Designing a helical minibinder for Cmr5

The target is Cmr5, a type III-B CRISPR-associated protein from Caldicellulosiruptor. Its site is a mostly helical surface where aromatic rings and small side chains lie among arginines, lysines and glutamates. A binder has to cover the nonpolar parts while accommodating the charges around them.

Target sequence: MKEEARKEIIKMLVQWADEIGENKNFWKQNRELGKTNIRTTATAILQASCYDEVKLFLEYKGSRKNTGWDKPFNNNTTFANYIINKIEDLRKKVDEKYKEDPTFDKEKEVIELAARFLGYIYWKIYGLVNQKENEERQPQNSNQSPQMKGTNYQGRSDSRQSRS

Starting binder, 77 residues: MSKKLKKLIEKYEELIKLYEEAKETGDTTKFKKVFEEFNDILDKYEQSPEGDGLAIVVFGLIAAKIFGKIKELEENN

The two are predicted to dock like this:
Amino acid sequence: MKEEARKEIIKMLVQWADEIGENKNFWKQNRELGKTNIRTTATAILQASCYDEVKLFLEYKGSRKNTGWDKPFNNNTTFANYIINKIEDLRKKVDEKYKEDPTFDKEKEVIELAARFLGYIYWKIYGLVNQKENEERQPQNSNQSPQMKGTNYQGRSDSRQSRS
Amino acid sequence: MSKKLKKLIEKYEELIKLYEEAKETGDTTKFKKVFEEFNDILDKYEQSPEGDGLAIVVFGLIAAKIFGKIKELEENN
């Protein structure tokens, strides 16, 4: 039960990271977030004692100007709030999968999976934020061939998305 | 130890005292002002070549806890 439930949740986290990576303009405009702050945030989350501290940390990040966490990621949602909402959905999934084991430390599981999720985001966007020469050319090309644009990350949770 | 890291430690020690004062007086003005100074130093430290990854994490967590304390103080008013 734990092994299969965790595999399903990890698959979901990878899918979410794929969707997040499809917003290429966001990552091009917020390079410091992708280069460093996602990783340091993932590390900091692992030090949290409970879910409420994870949420508080992300709220703090979103309160700071020009961190990328404060920037719109989609309509009416900052990146910090988008991630908080995903982690709340993660918590609901962990609660569902382990509801018959009240002694299982669900908060520790959520914390570890949330940090892993940020790690997946870091991996998905790595090339976008660490290439200097692409920056001088990419804006023009990204309009021309955003292979995943037709699948639009926000409205496409219904069927295929994604990635190639 | 870098100058920015030393300043972060000094500002954190000041913030510990200012939190206790804000709890007693109900006035968070000075606490919040020094917290913004701490955040500015931390932002510069994180962006500098001398910024240590572990220290960035530790002081980031400290900053988040202080942010939470400000929220609590302002909600209880």

All structures and binding effects here are computed estimates that only experiments could confirm.

The starting design faced the target with its second and third helices. Each variant was built on the running best and compared with it. Target residues are labeled as such, and all others belong to the binder.

1. The first mutation was A63G, in helix 3, where alanine rested against target Y60. The calculation strongly favored it, and it became the running best. Glycine only grazed the ring. Elsewhere, E46 gained a salt bridge to target R64, while E36 and D40 lost theirs. Removing the methyl group may have let the helix settle more comfortably around the tyrosine.

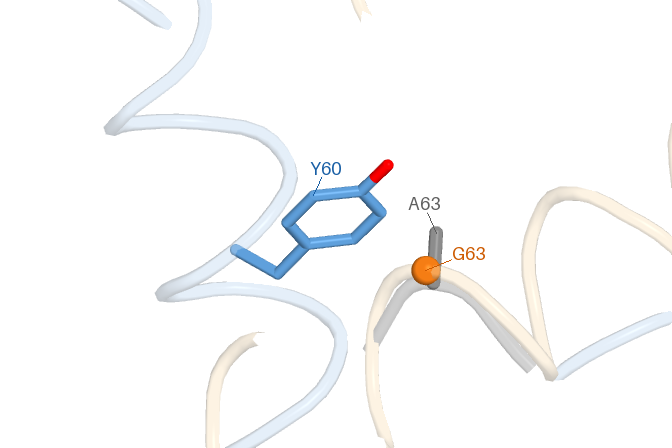
A63G beside target Y60, with the old side chain in gray, the new one in orange and target residues in blue. The close-ups each come from a single predicted structure, whose polar contacts are dashed; the description keeps to bonds found in a majority of the models.

2. Next came F35W, E46W, I56E and F67Y together. F35 lay against target Y60, and E46 hydrogen-bonded to target N37 and paired with target K61 and R64. I56 touched target T40, and F67 covered target L56, E59, Y60 and S63. This variant ranked far lower and was dropped. It could not be placed reliably on the target. Added bulk and lost charge pairing are plausible causes, but no single mutation can be blamed.

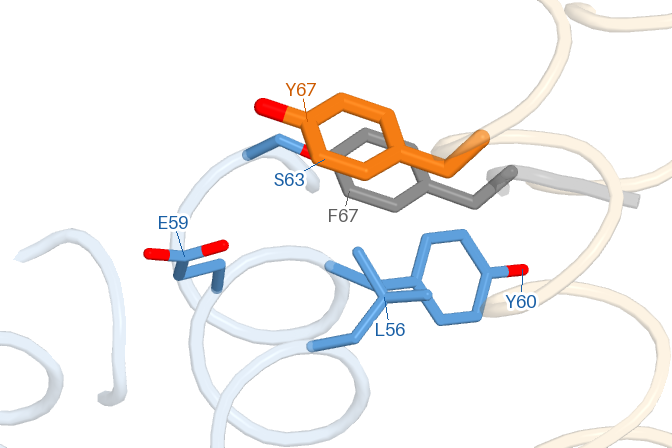
F67Y with target L56, E59, Y60 and S63.

3. L42E and G63E put glutamates where leucine had leaned on target R64 and glycine had skimmed target Y60. The pair was predicted to diminish binding sharply and was not kept. The binding geometry became uncertain. Glutamate near an arginine can look attractive, but these mutations probably cost a nonpolar contact and crowded the tyrosine.

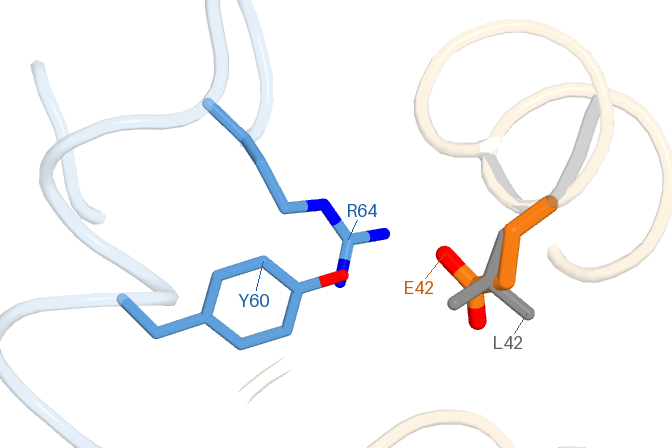
L42E near target Y60 and R64, with the variant laid onto the earlier pose.

4. Y12D changed a helix 1 residue with no stable target contact, and G53D changed a helix 3 glycine that just reached target T40. The variant ranked higher, and both mutations were carried forward. D53 formed a salt bridge with target R39 and sat against target T40, while D12 stayed out of the interface. The new charge pair is the likelier explanation, though it was not tested alone.

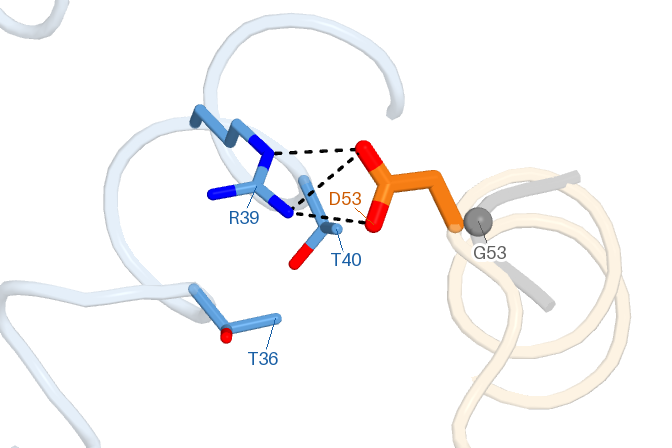
G53D with target T36, R39 and T40.

5. I56H replaced the isoleucine lying on target T40. Predicted binding was essentially unchanged, so the running best kept isoleucine. Histidine made the same contact, suggesting that this position need not be strictly hydrophobic.

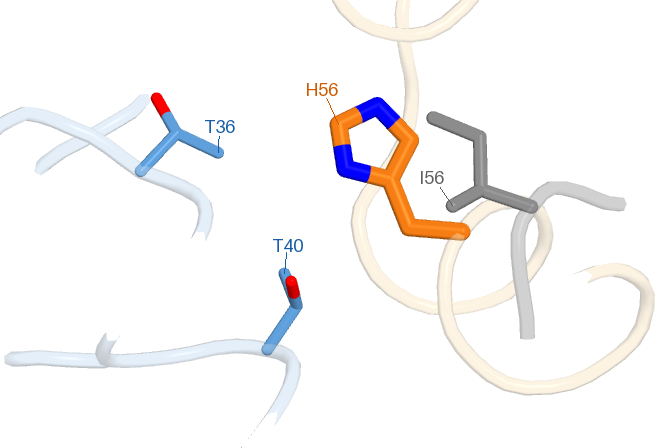
I56H beside target T36 and T40.

6. Q47R was combined with F67M. Binder Q47, in helix 2, brushed target N66, while F67 spanned target L56, E59, Y60 and S63. The result was expected to be a much weaker binder and was set aside. R47 gained a salt bridge with target E32 and a hydrogen bond to the backbone of target N66, but M67 reached only target E59 and Y60. The new polar contacts may not have repaid the lost aromatic coverage, or arginine may itself have been a poor fit.

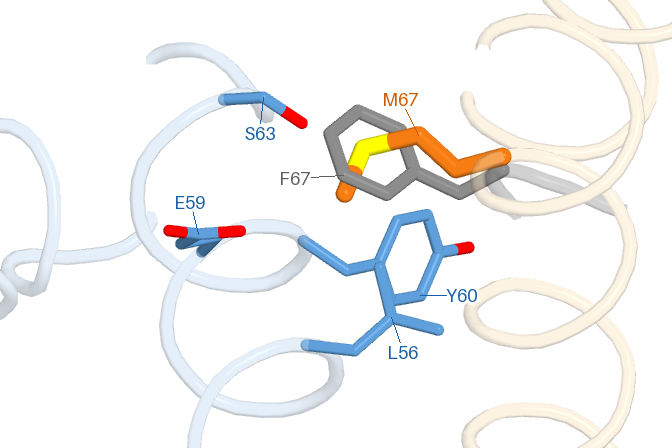
F67M with target L56, E59, Y60 and S63.

7. F35I and L42D altered the helix 2 residues resting on target Y60 and R64, respectively. The calculation heavily disfavored the combination, and the running best stood. No dependable complex emerged. Both side chains became shorter, and isoleucine and aspartate suit helices less well than the residues they replaced, so packing and helix stability could both have suffered.

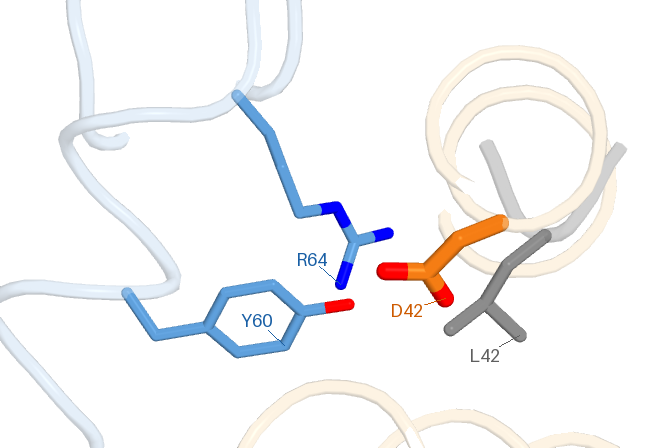
L42D near target Y60 and R64, with the variant laid onto the earlier pose.

8. Q47I, on its own, replaced the binder glutamine that lightly touched target N66. It ranked much lower and was discarded. Isoleucine found no lasting partner on the target. So small a contact change does not explain the drop, although a branched hydrophobic residue may be ill suited to this polar edge.

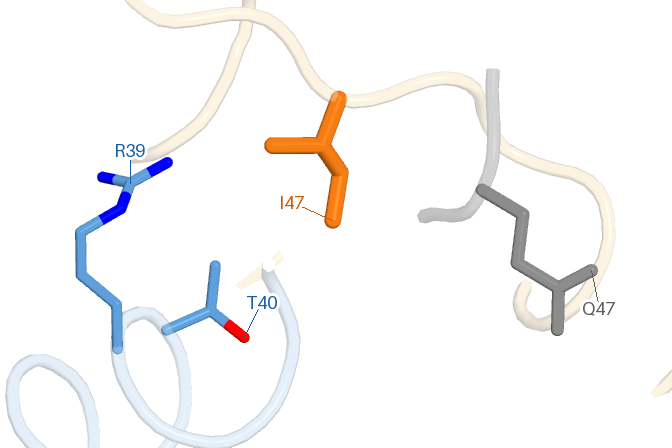
Q47I with target R39 and T40, the old binder laid onto the new pose.

9. This variant combined F35H, D43I, E46D and K71Q. F35 contacted target Y60, and the others made salt bridges: D43 to target R64, E46 to target K61 and R64, and K71 to target E59. A large loss of binding was predicted, and none of the mutations was kept. The model could not settle on a placement. Removing or shortening several charged side chains while changing an aromatic contact was probably too much at once.

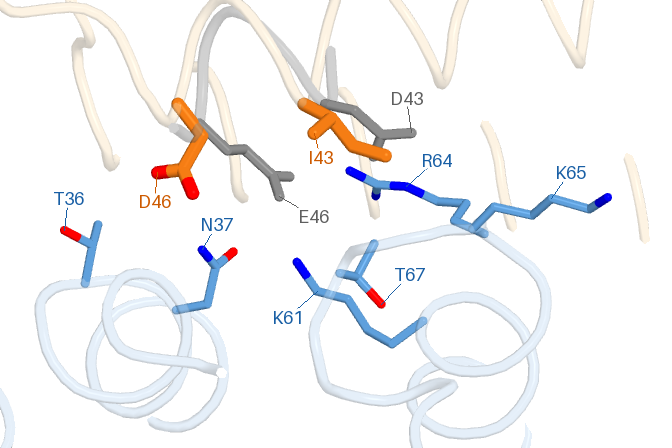
E46D and D43I near target N37, K61, R64 and T67, with the variant laid onto the earlier pose.

10. F38M, G63F, A64V and F67M all changed residues around target Y60. F38 and G63 grazed it, A64 lay against it and target F57, and F67 covered it along with target L56, E59 and S63. The set was strongly disfavored by the calculation and rejected. Its position on the target was unresolved. Larger residues at binder positions 63 and 64 plausibly held the helix away from the target's rings, though the other mutations may have contributed.

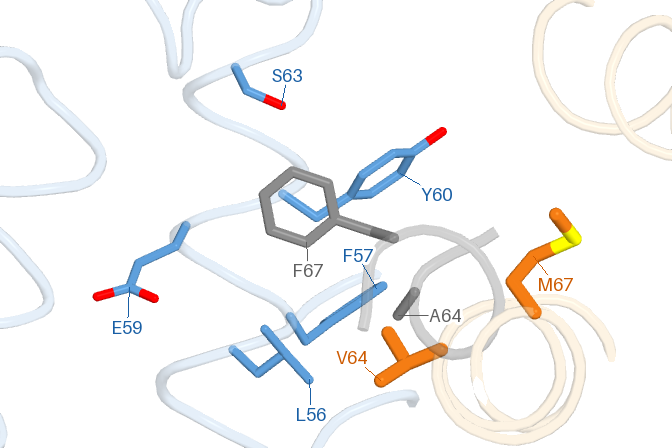
A64V and F67M with target L56, F57, E59, Y60 and S63.

11. D43E lengthened an acidic side chain paired with target R64. The variant ranked about level with the running best and was not adopted. E43 kept the salt bridge and also touched target T67, so the extra reach apparently added little.

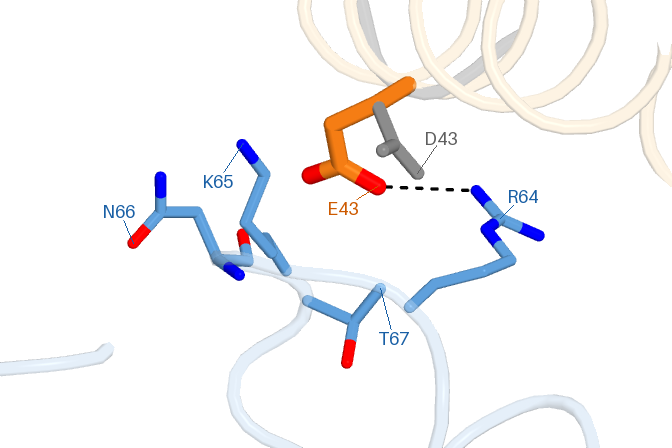
D43E with target R64, K65, N66 and T67.

12. F38L replaced a helix 2 phenylalanine in marginal contact with target Y60. It was expected to be a weaker binder, and phenylalanine stayed. Leucine had no consistent contact with the target. The larger ring may matter through that light touch, or by supporting the binder's own helices.

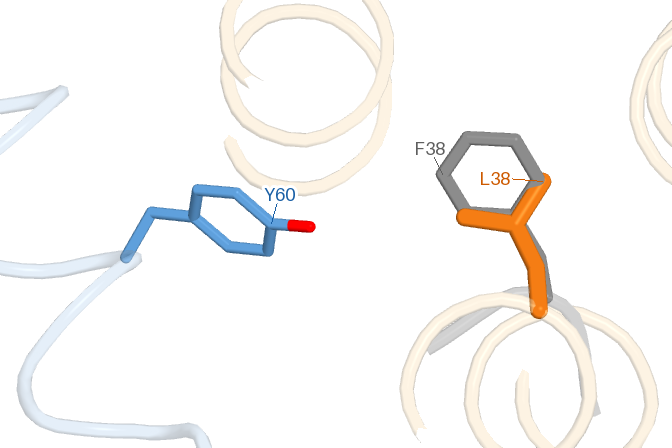
F38L near target Y60.

13. D53L and V57D were made together in helix 3. D53 paired with target R39 and touched target T40, while V57 nestled among target T40, T43 and A44. The variant ranked far below the running best and was dropped. L53 only skimmed target R39 and T40, and D57 retained just target A44. The likely costs were a lost salt bridge and a charge placed where a nonpolar group had fitted.

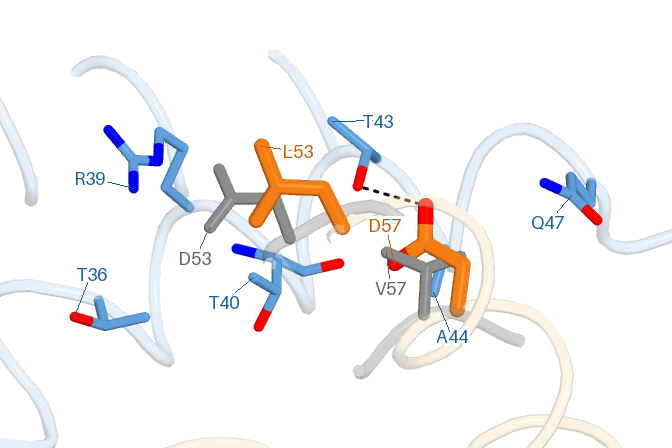
V57D and D53L with target R39, T40, T43 and A44.

14. V57L alone enlarged the valine sitting among target T40, T43 and A44. The mutation was predicted to diminish binding greatly, so valine remained. Leucine still touched target T43 and A44, but both it and D53 lost their packing against target T40. This spot seems to select for shape as well as hydrophobicity.

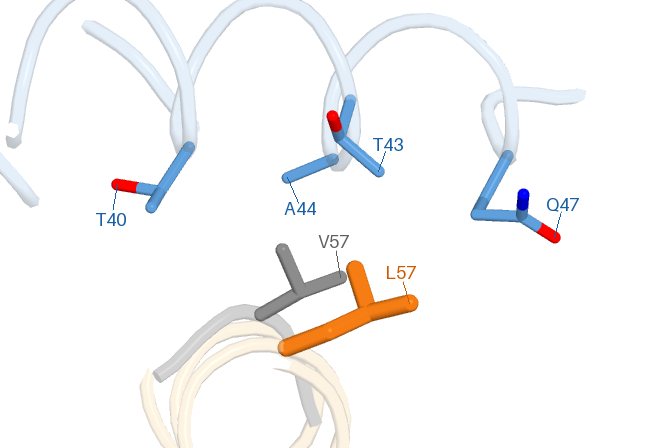
V57L with target T40, T43, A44 and Q47.

15. I16Q, D43G, Q47N and V58D came as a group. I16 and V58 had no regular target contacts, D43 paired with target R64, and binder Q47 brushed target N66. Together they were predicted to boost binding and became the running best. The binder shifted, N47 came to rest against target E32, and G43 only grazed target R64. Q16 and D58 made no stable contacts. The gain may reflect the new seating and cannot be assigned to one mutation, but the D43 salt bridge was evidently dispensable in this setting.

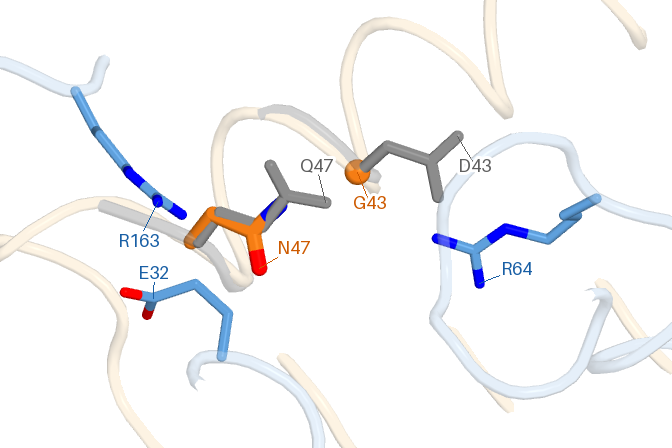
D43G and Q47N with target E32, R64 and R163, the old binder laid onto the new pose.

16. K4Q changed a helix 1 residue away from the interface, and D53E extended the aspartate contacting target R39 and T40. The calculation showed no clear preference, and the running best was retained. Although the pose moved, E53 kept both the salt bridge and the threonine contact, and Q4 remained uninvolved. Either acid appears able to serve at position 53.

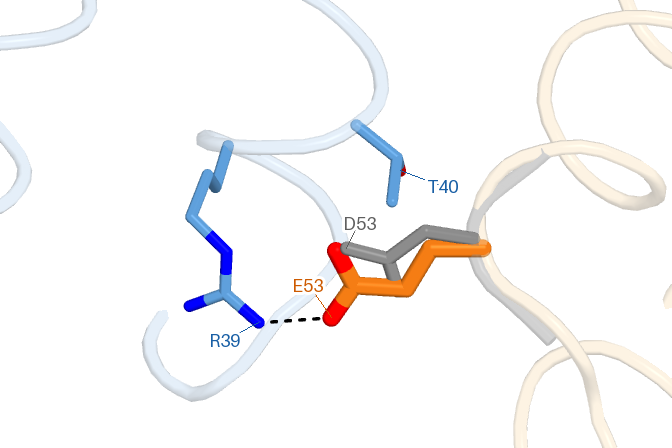
D53E with target R39 and T40, the old binder laid onto the new pose.

The best design overall was variant 15, carrying Y12D, I16Q, D43G, Q47N, G53D, V58D and A63G. It ranked far higher than the start, and its interface was predicted with confidence.

Final sequence: MSKKLKKLIEKDEELQKLYEEAKETGDTTKFKKVFEEFNDILGKYENSPEGDDLAIVDFGLIGAKIFGKIKELEENN

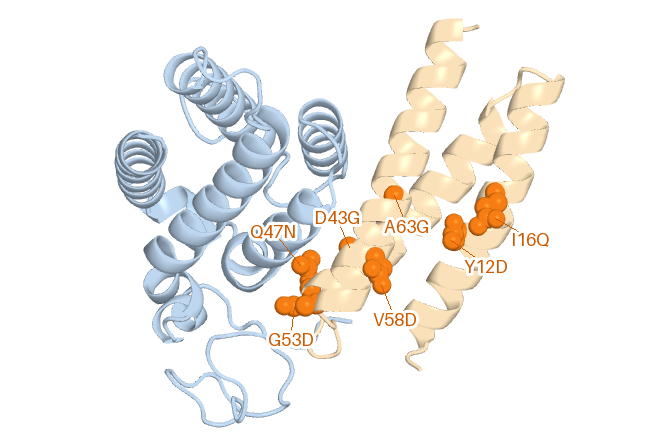
The final complex, with the target in pale blue, the binder in pale orange and side chains that differ from the start as orange spheres.

For this target, the predictions favor a close fit around its Y60 and F57. On the binder, that means glycine at 63, the clearest single gain, with small A64 and aromatic F35, F38 and F67 nearby. N39 hydrogen-bonds to target Y60, and L61 covers target A44, Q47 and F57. Position 57 favors compact valine against target T40, T43 and A44, while position 56 accepts isoleucine or histidine.

Around this center, the favored designs place an acid at 53 for target R39, E46 for target K61 and R64, and K71 for target E59. L42 lies along target R64, and a small polar residue at 47 meets target E32. The calculations argue against leucine at 38 or 57 and isoleucine at 47. On evidence from combined mutations only, they also discourage bulk at 63 or 64, acids at 42 or 57, and methionine at 67.